Designing a nanobody against a putative Se/S carrier protein

The target is the putative Se/S carrier protein-like domain-containing protein of Caminicella sporogenes, possibly just one domain of it. All structures and binding effects described here come from computer prediction, not laboratory measurement.

Target sequence: MIAGQNAKYYLIVFNSKNHAYYLESILKKSGYNPKLINVPKYLSKHCSLGLIIYDENIVKFSIEKIEEKKLDIYKVYKYCFKNRKKIYEVIYKS

Starting nanobody: QVQLVESGGGLVQPGRSLRLSCAASGYTFRNYAMAWYRQAPGKQRELVASIDADDKINYADSVKGRFTISRDNGKNTVYLQMNSLKPEDTAVYYCNVLANGYWGQGTQVTVSS

The site centres on a target strand that includes Glu89 to Lys93, along with a helix bearing Lys60, Ile63 and Glu67. At the start, binder Asn31, Ala33 and Ala53 form backbone hydrogen bonds with that strand, while the CDR3 loop touches target Ile91 and Lys60. Numbering is sequential along each chain, not by an antibody scheme. Each candidate is built on and compared with the incumbent, the best design so far.

Do N31R and A99D hurt binding? Prediction: no, they help, and this candidate becomes the incumbent. In CDR1, Arg31 keeps asparagine's contacts with target Tyr92 and Lys93, touches Ser94 and adds a salt bridge to Glu67. In CDR3, Asp99 trades alanine's packing on target Ile91 for a hydrogen bond to Tyr10 and a salt bridge to Lys78. Either new charge pair could contribute.

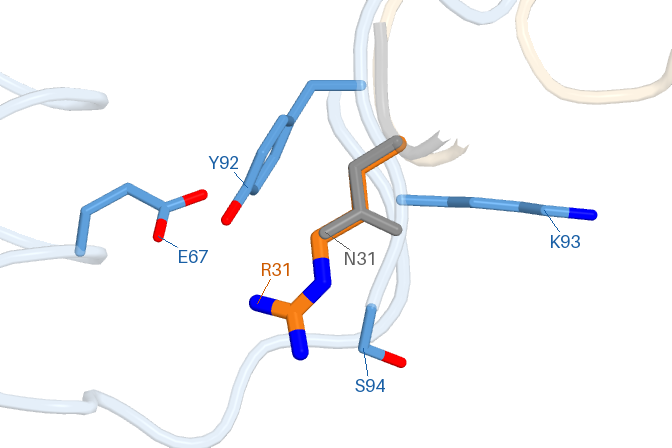
N31R with target Glu67, Tyr92, Lys93 and Ser94; the old side chain is gray, the new one orange and the target blue. Each close-up shows one of several predicted models, with close polar atoms joined by dashes; the text goes by what most predictions agree on, which may be fewer bonds.

How would you sum up the binding consequence of L98P with D99E? Prediction: improvement, and both are carried forward. The longer Glu99 keeps the bonds to target Tyr10 and Lys78 and also packs on Tyr10, Glu56 and Ile91, perhaps offsetting the like charge of Glu56, which remains close. Leu98 only grazed the target and Pro98 has no steady contact, so any benefit from proline is probably indirect.

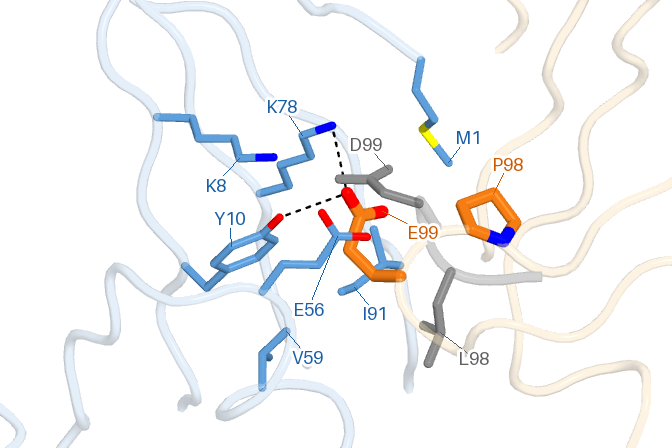
D99E and L98P with target residues including Tyr10, Glu56, Lys78 and Ile91.

Do R31Y and G101N strengthen or weaken the complex? Prediction: they weaken it, so the incumbent stays. Tyr31 holds on to target Lys93 but gives up the Glu67 salt bridge and the packing on Tyr92 and Ser94. In CDR3, Asn101 hydrogen-bonds to target Lys60 where glycine had no stable contact, apparently too little to compensate.

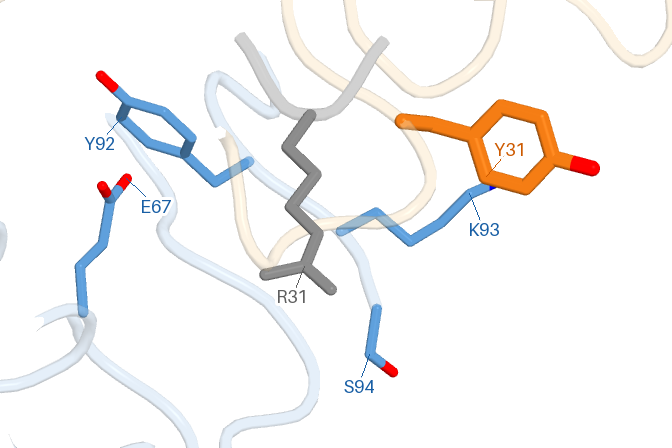
R31Y with target Glu67, Tyr92, Lys93 and Ser94.

How do D52P and P98A look for binding? Prediction: very poor, with no reliable placement on the target. In CDR2, Asp52 packed on target Val90 and hydrogen-bonded to its backbone. Proline cannot supply that bond and may distort the loop. Position 98 had no steady contact, though alanine there could alter CDR3's shape.

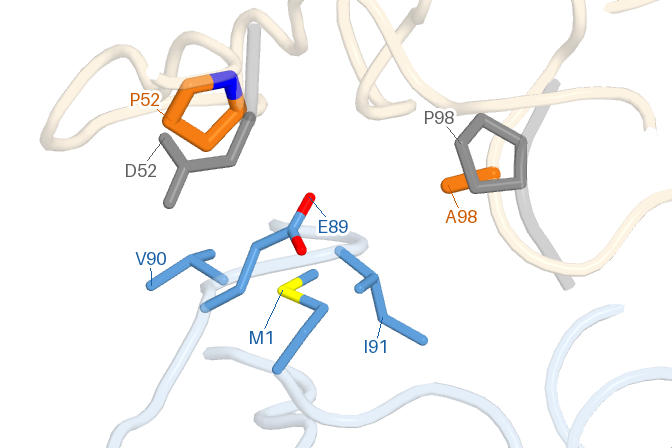
D52P and P98A with target Met1, Glu89, Val90 and Ile91.

In short, what is the expected effect of R31G, D52E and D54A? Prediction: greatly diminished binding, and the complex cannot be modelled with confidence. Glycine removes the side chain that reached target Glu67, glutamate lengthens the one bonded to Val90, and alanine cannot replace Asp54's salt bridges to target Lys75 and Lys93. Any of these could be responsible.

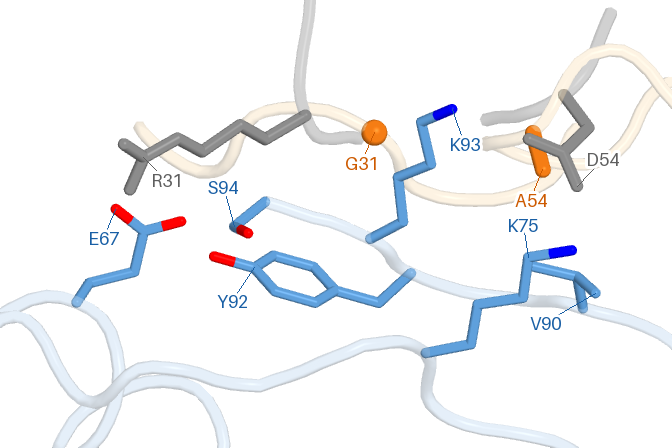
R31G and D54A with target Glu67, Lys75, Val90 and Tyr92 to Ser94.

Do N58W, E99A and N100R hurt binding? Prediction: no, they help, making this the new incumbent. The binder shifts on the target. In CDR2, Trp58 exchanges asparagine's hydrogen bond to target Glu89 for packing on Lys82 and Asn83. Ala99 gives up the bonds to target Tyr10 and Lys78 but still packs on Ile91, no longer setting an acid beside Glu56.

Where Asn100 only brushed the target helix, Arg100 lies against Ile63 and Glu64 and takes over the Glu67 salt bridge from binder Arg31. Arginine's long chain and positive tip plausibly suit this partly hydrophobic, partly acidic surface, but the three mutations share the credit.

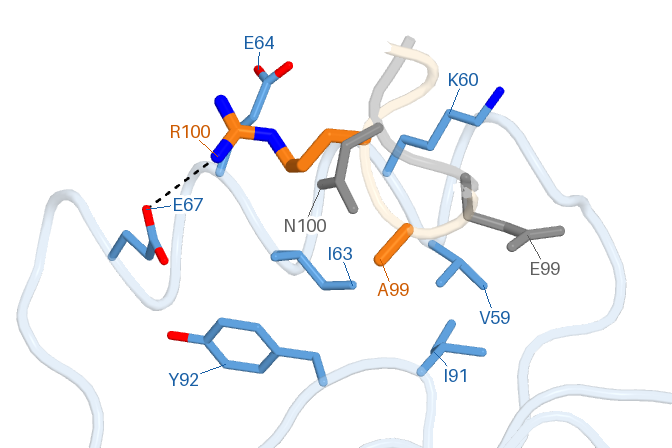
E99A and N100R with target residues including Ile63, Glu64, Glu67 and Ile91.

How would you sum up R31T with R100N? Prediction: a steep decline in binding. Thr31 retains its contacts with target Lys93 but loses arginine's hydrogen bond to Tyr92 and its packing on Tyr92 and Ser94. Asn100 merely skims target Lys60, abandoning Ile63, Glu64 and Glu67. Both replacements seem too short for the old contacts.

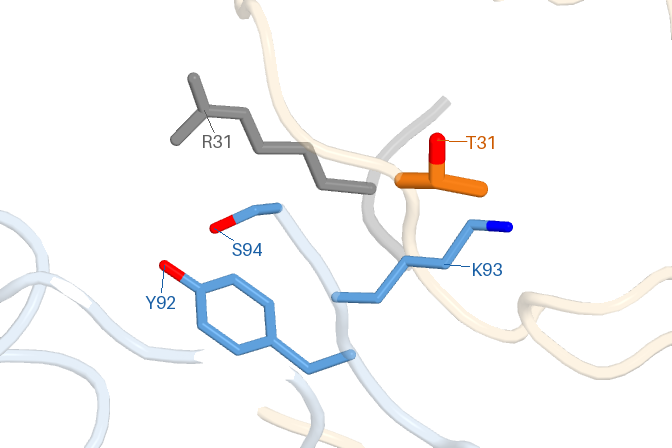
R31T with target Tyr92, Lys93 and Ser94.

Do R31E, A53Q and A99I strengthen or weaken the complex? Prediction: they weaken it greatly, leaving no dependable binding arrangement. Glu31 reverses a charge near target Glu67. Glutamine and isoleucine add bulk where alanines sat against the target strand, Ala53 at Val90 and Lys93, and Ala99 at Ile91. Repulsion and crowding are both possible.

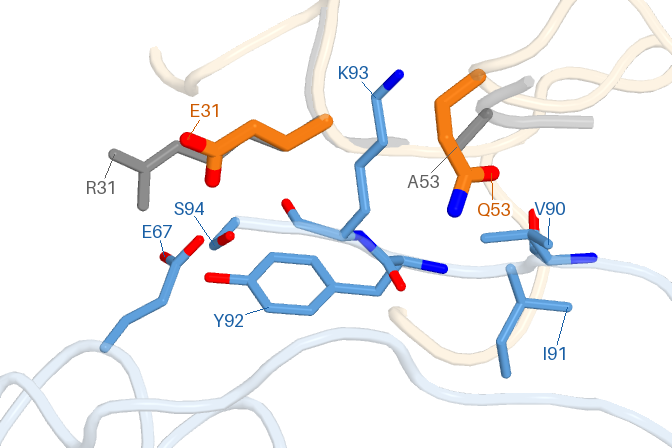
R31E and A53Q, overlaid on the incumbent's pose, with target Glu67 and Val90 to Ser94.

How do A53E and D54H look for binding? Prediction: very poor, with the binder's position uncertain. Glu53 enlarges a CDR2 residue that lay close along the target strand, and His54 removes the acid paired with target Lys75 and Lys93. Offering a negative charge one position earlier does not appear to substitute.

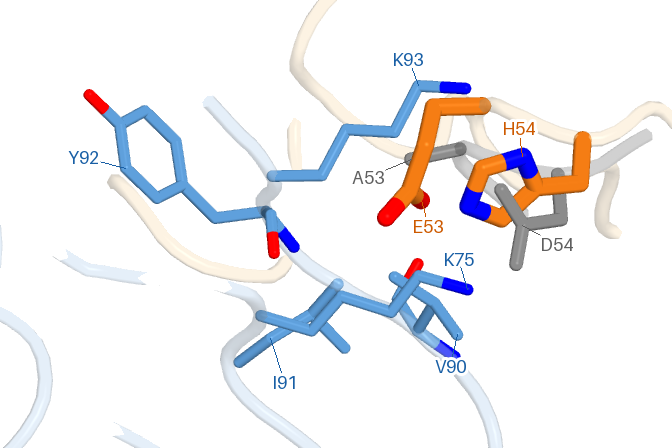
A53E and D54H, overlaid on the incumbent's pose, with target Lys75 and Val90 to Lys93.

What is the expected effect of S50R, Y59I and G101L? Prediction: essentially no change in binding, so the incumbent stays. Replacing residues that hardly touched the target, Arg50 forms a salt bridge with target Glu89 and Leu101 packs on Glu56, Asn57 and Lys60. However, the binder shifts: Ile59 lacks tyrosine's backbone hydrogen bond to target Asn83, Trp58 leaves Lys82, and Arg100 leaves Ile63 and Glu64. Gains and losses may cancel.

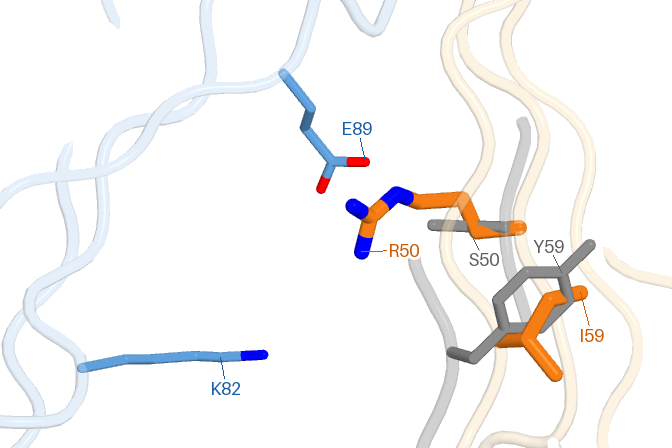
S50R and Y59I with target Lys82 and Glu89.

Do R31T and W58K hurt binding? Prediction: yes, they do. Thr31 keeps the backbone bond to target Lys93 and here packs on Tyr92, but lacks arginine's other contacts. Lys58 loses tryptophan's packing on target Lys82 and Asn83 and only grazes Ile87 to Glu89. The earlier R31T candidate, which also lacked Arg100, fell further, hinting that Arg100 matters more than Trp58.

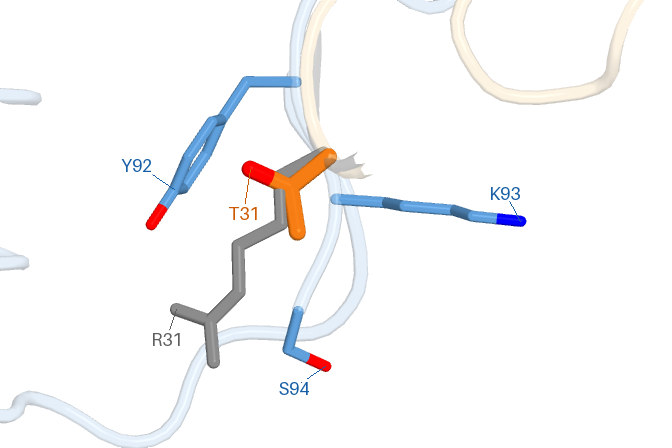
R31T with target Tyr92, Lys93 and Ser94.

How would you sum up R31W with A99E? Prediction: a large decline, without a trustworthy model of the complex. Tryptophan puts a rigid ring where flexible Arg31 lay along target Tyr92 to Ser94. Glu99 belonged to an earlier incumbent, so it is not inherently unsuitable, although it may fit less well by target Ile91 since the binder shifted.

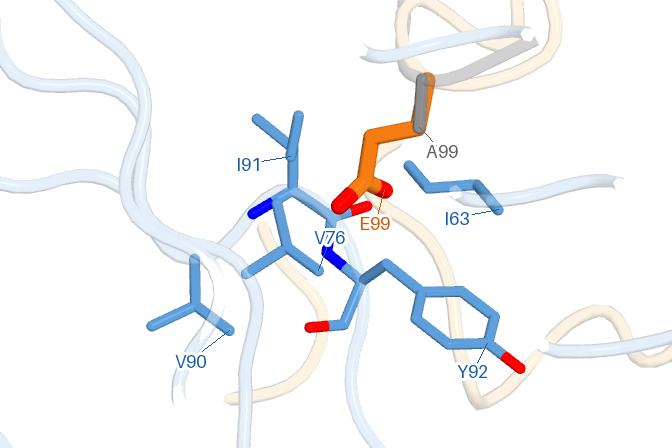
A99E, overlaid on the incumbent's pose, with target Ile63, Val76 and Val90 to Tyr92.

Do Y32L and G101I strengthen or weaken the complex? Prediction: they weaken it substantially. In CDR1, Tyr32 linked the target's helix and strand, packing on Ile63 and Tyr92 and hydrogen-bonding to Glu67. Leu32, shorter and without a hydroxyl, keeps only Tyr92. Ile101 gains packing on target Glu56, but binder Arg31 and Arg100 each lose some of theirs.

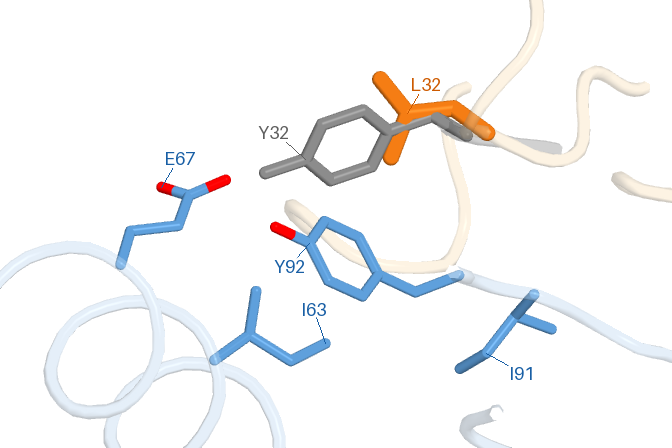
Y32L with target Ile63, Glu67, Ile91 and Tyr92.

How do D54G and Y59F look for binding? Prediction: poor, as binding deteriorates. Gly54 forfeits the salt bridges to target Lys75 and Lys93 and scarcely meets Val90, while neighbouring Ala53 loses a hydrogen bond to Lys93. Phe59 loses the link to target Asn83. The missing acid is a likely cause, though it is not tested alone.

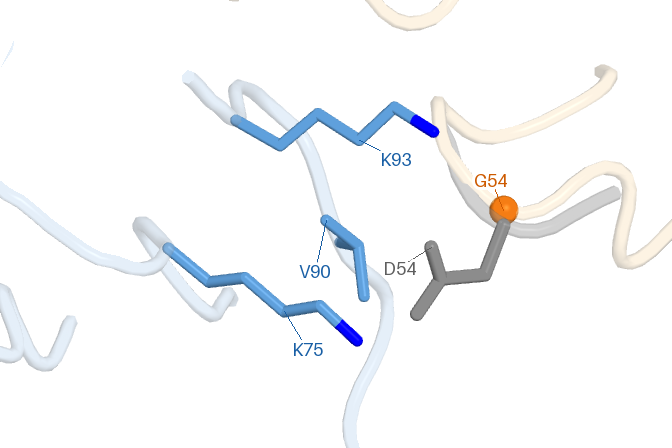
D54G with target Lys75, Val90 and Lys93.

What is the expected effect of D52S, A53T and G101S? Prediction: sharply diminished binding. Ser52 loses aspartate's hydrogen bond to the backbone of target Val90 and makes only slight contact. Thr53 keeps the backbone pairing with Val90 and adds packing on Tyr92, but drops a hydrogen bond to Lys93. Ser101, like glycine, just skims target Lys60, so the CDR2 mutations are the likelier cause.

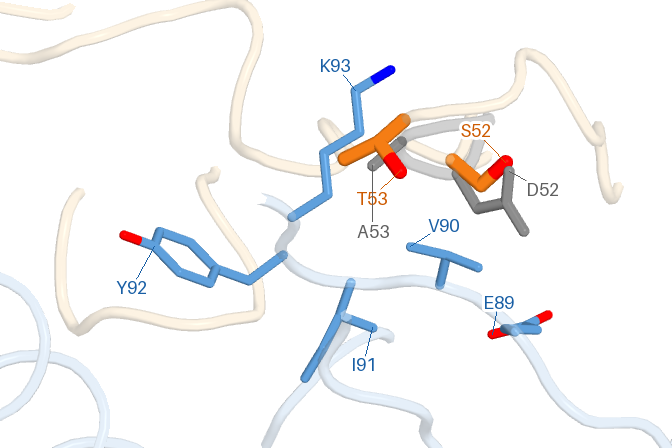
A53T and D52S with target Glu89 to Lys93.

Do Y32M and A33I hurt binding? Prediction: yes, severely. Met32, like leucine before it, keeps target Tyr92 but loses Ile63 and Glu67, and binder Tyr27 now bonds to Glu67. Ile33 preserves alanine's contacts with target Ile91 and adds packing on Glu89. These gains apparently cannot replace the tyrosine, and the extra bulk at 33 may itself be costly.

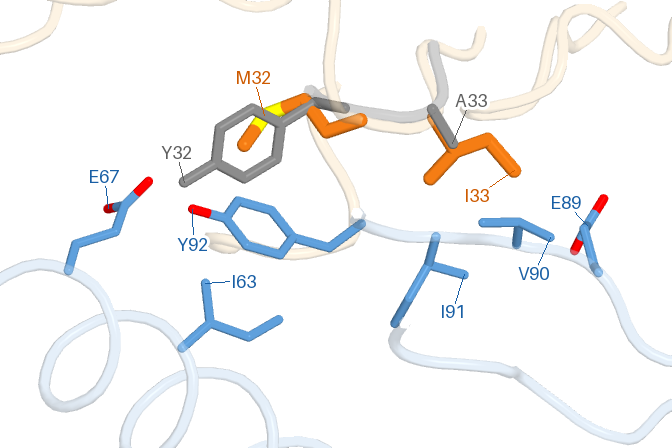
Y32M and A33I with target Ile63, Glu67 and Glu89 to Tyr92.

How would you sum up A53I with W58F? Prediction: a large decline in binding. Ile53 still pairs with target Val90 and adds packing on Tyr92, but its hydrogen bond to Lys93 disappears, as does Asp54's salt bridge there. Phe58 leaves target Lys82 and Asn83 for Met1. Binder Arg31 regains Glu67 and other contacts appear, so the contacts only partly explain the drop.

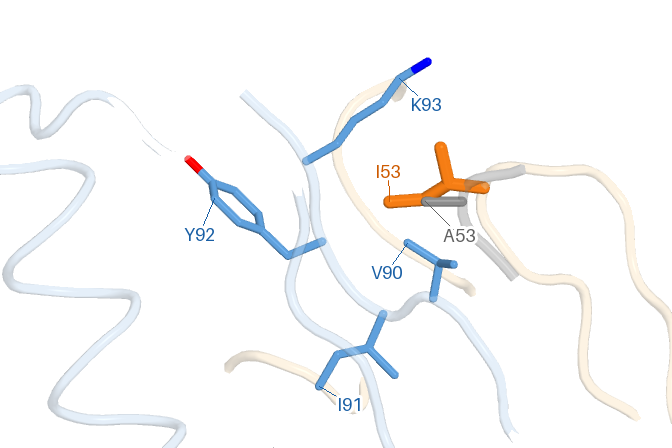
A53I with target Val90 to Lys93.

Do Y32I and D52V strengthen or weaken the complex? Prediction: they weaken it greatly, and no convincing docked arrangement emerges. These branched hydrophobic side chains cannot make the hydrogen bonds that Tyr32 formed with target Glu67 and Asp52 with the Val90 backbone, which probably loosens both loops.

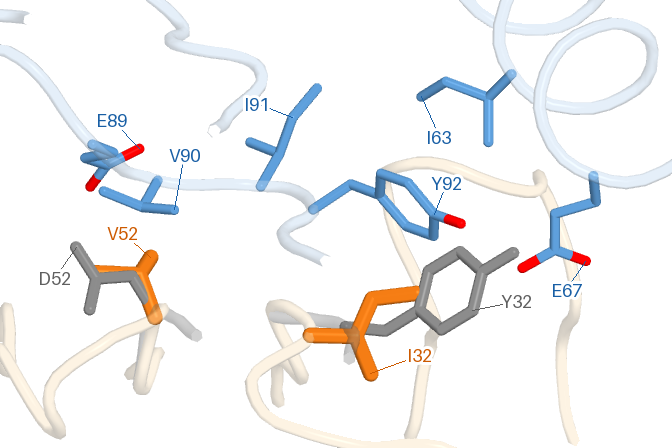
Y32I and D52V, overlaid on the incumbent's pose, with target Ile63, Glu67 and Glu89 to Tyr92.

The best design overall is the candidate that introduced N58W, E99A and N100R. It differs from the start by N31R, N58W, L98P and N100R, with position 99 back at alanine. It is predicted to bind far better than the starting nanobody, and its interface is modelled with confidence.

Final nanobody: QVQLVESGGGLVQPGRSLRLSCAASGYTFRRYAMAWYRQAPGKQRELVASIDADDKIWYADSVKGRFTISRDNGKNTVYLQMNSLKPEDTAVYYCNVPARGYWGQGTQVTVSS

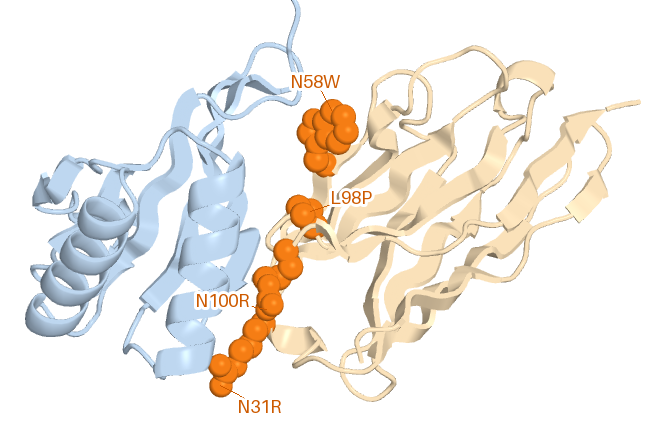
The final complex, with the target pale blue, the binder pale orange and side chains that differ from the start as orange spheres.

Because mutations always came in groups, single-position preferences are inferences. The predictions favor a binder that grips target Val90 to Lys93 through the backbone of positions 31, 33 and 53, with small alanines at 33 and 53. They favor Asp52 for bonding to the Val90 backbone and Asp54 for pairing with target Lys75 and Lys93. Long arginines suit position 31, along target Tyr92 to Ser94, and position 100, against Ile63, Glu64 and Glu67. Tyr32 supplies a ring and hydroxyl that link helix to strand, and Trp58 offers a broad surface to target Lys82 and Asn83.

Position 99 accepts alanine or an acid, depending on its context, and the design retains Pro98 without steady target contact. The predictions argue against enlarging Ala53, replacing Tyr32 with a non-aromatic hydrophobic residue, giving up either CDR2 aspartate or either arginine, and adding peripheral contacts at the expense of established ones.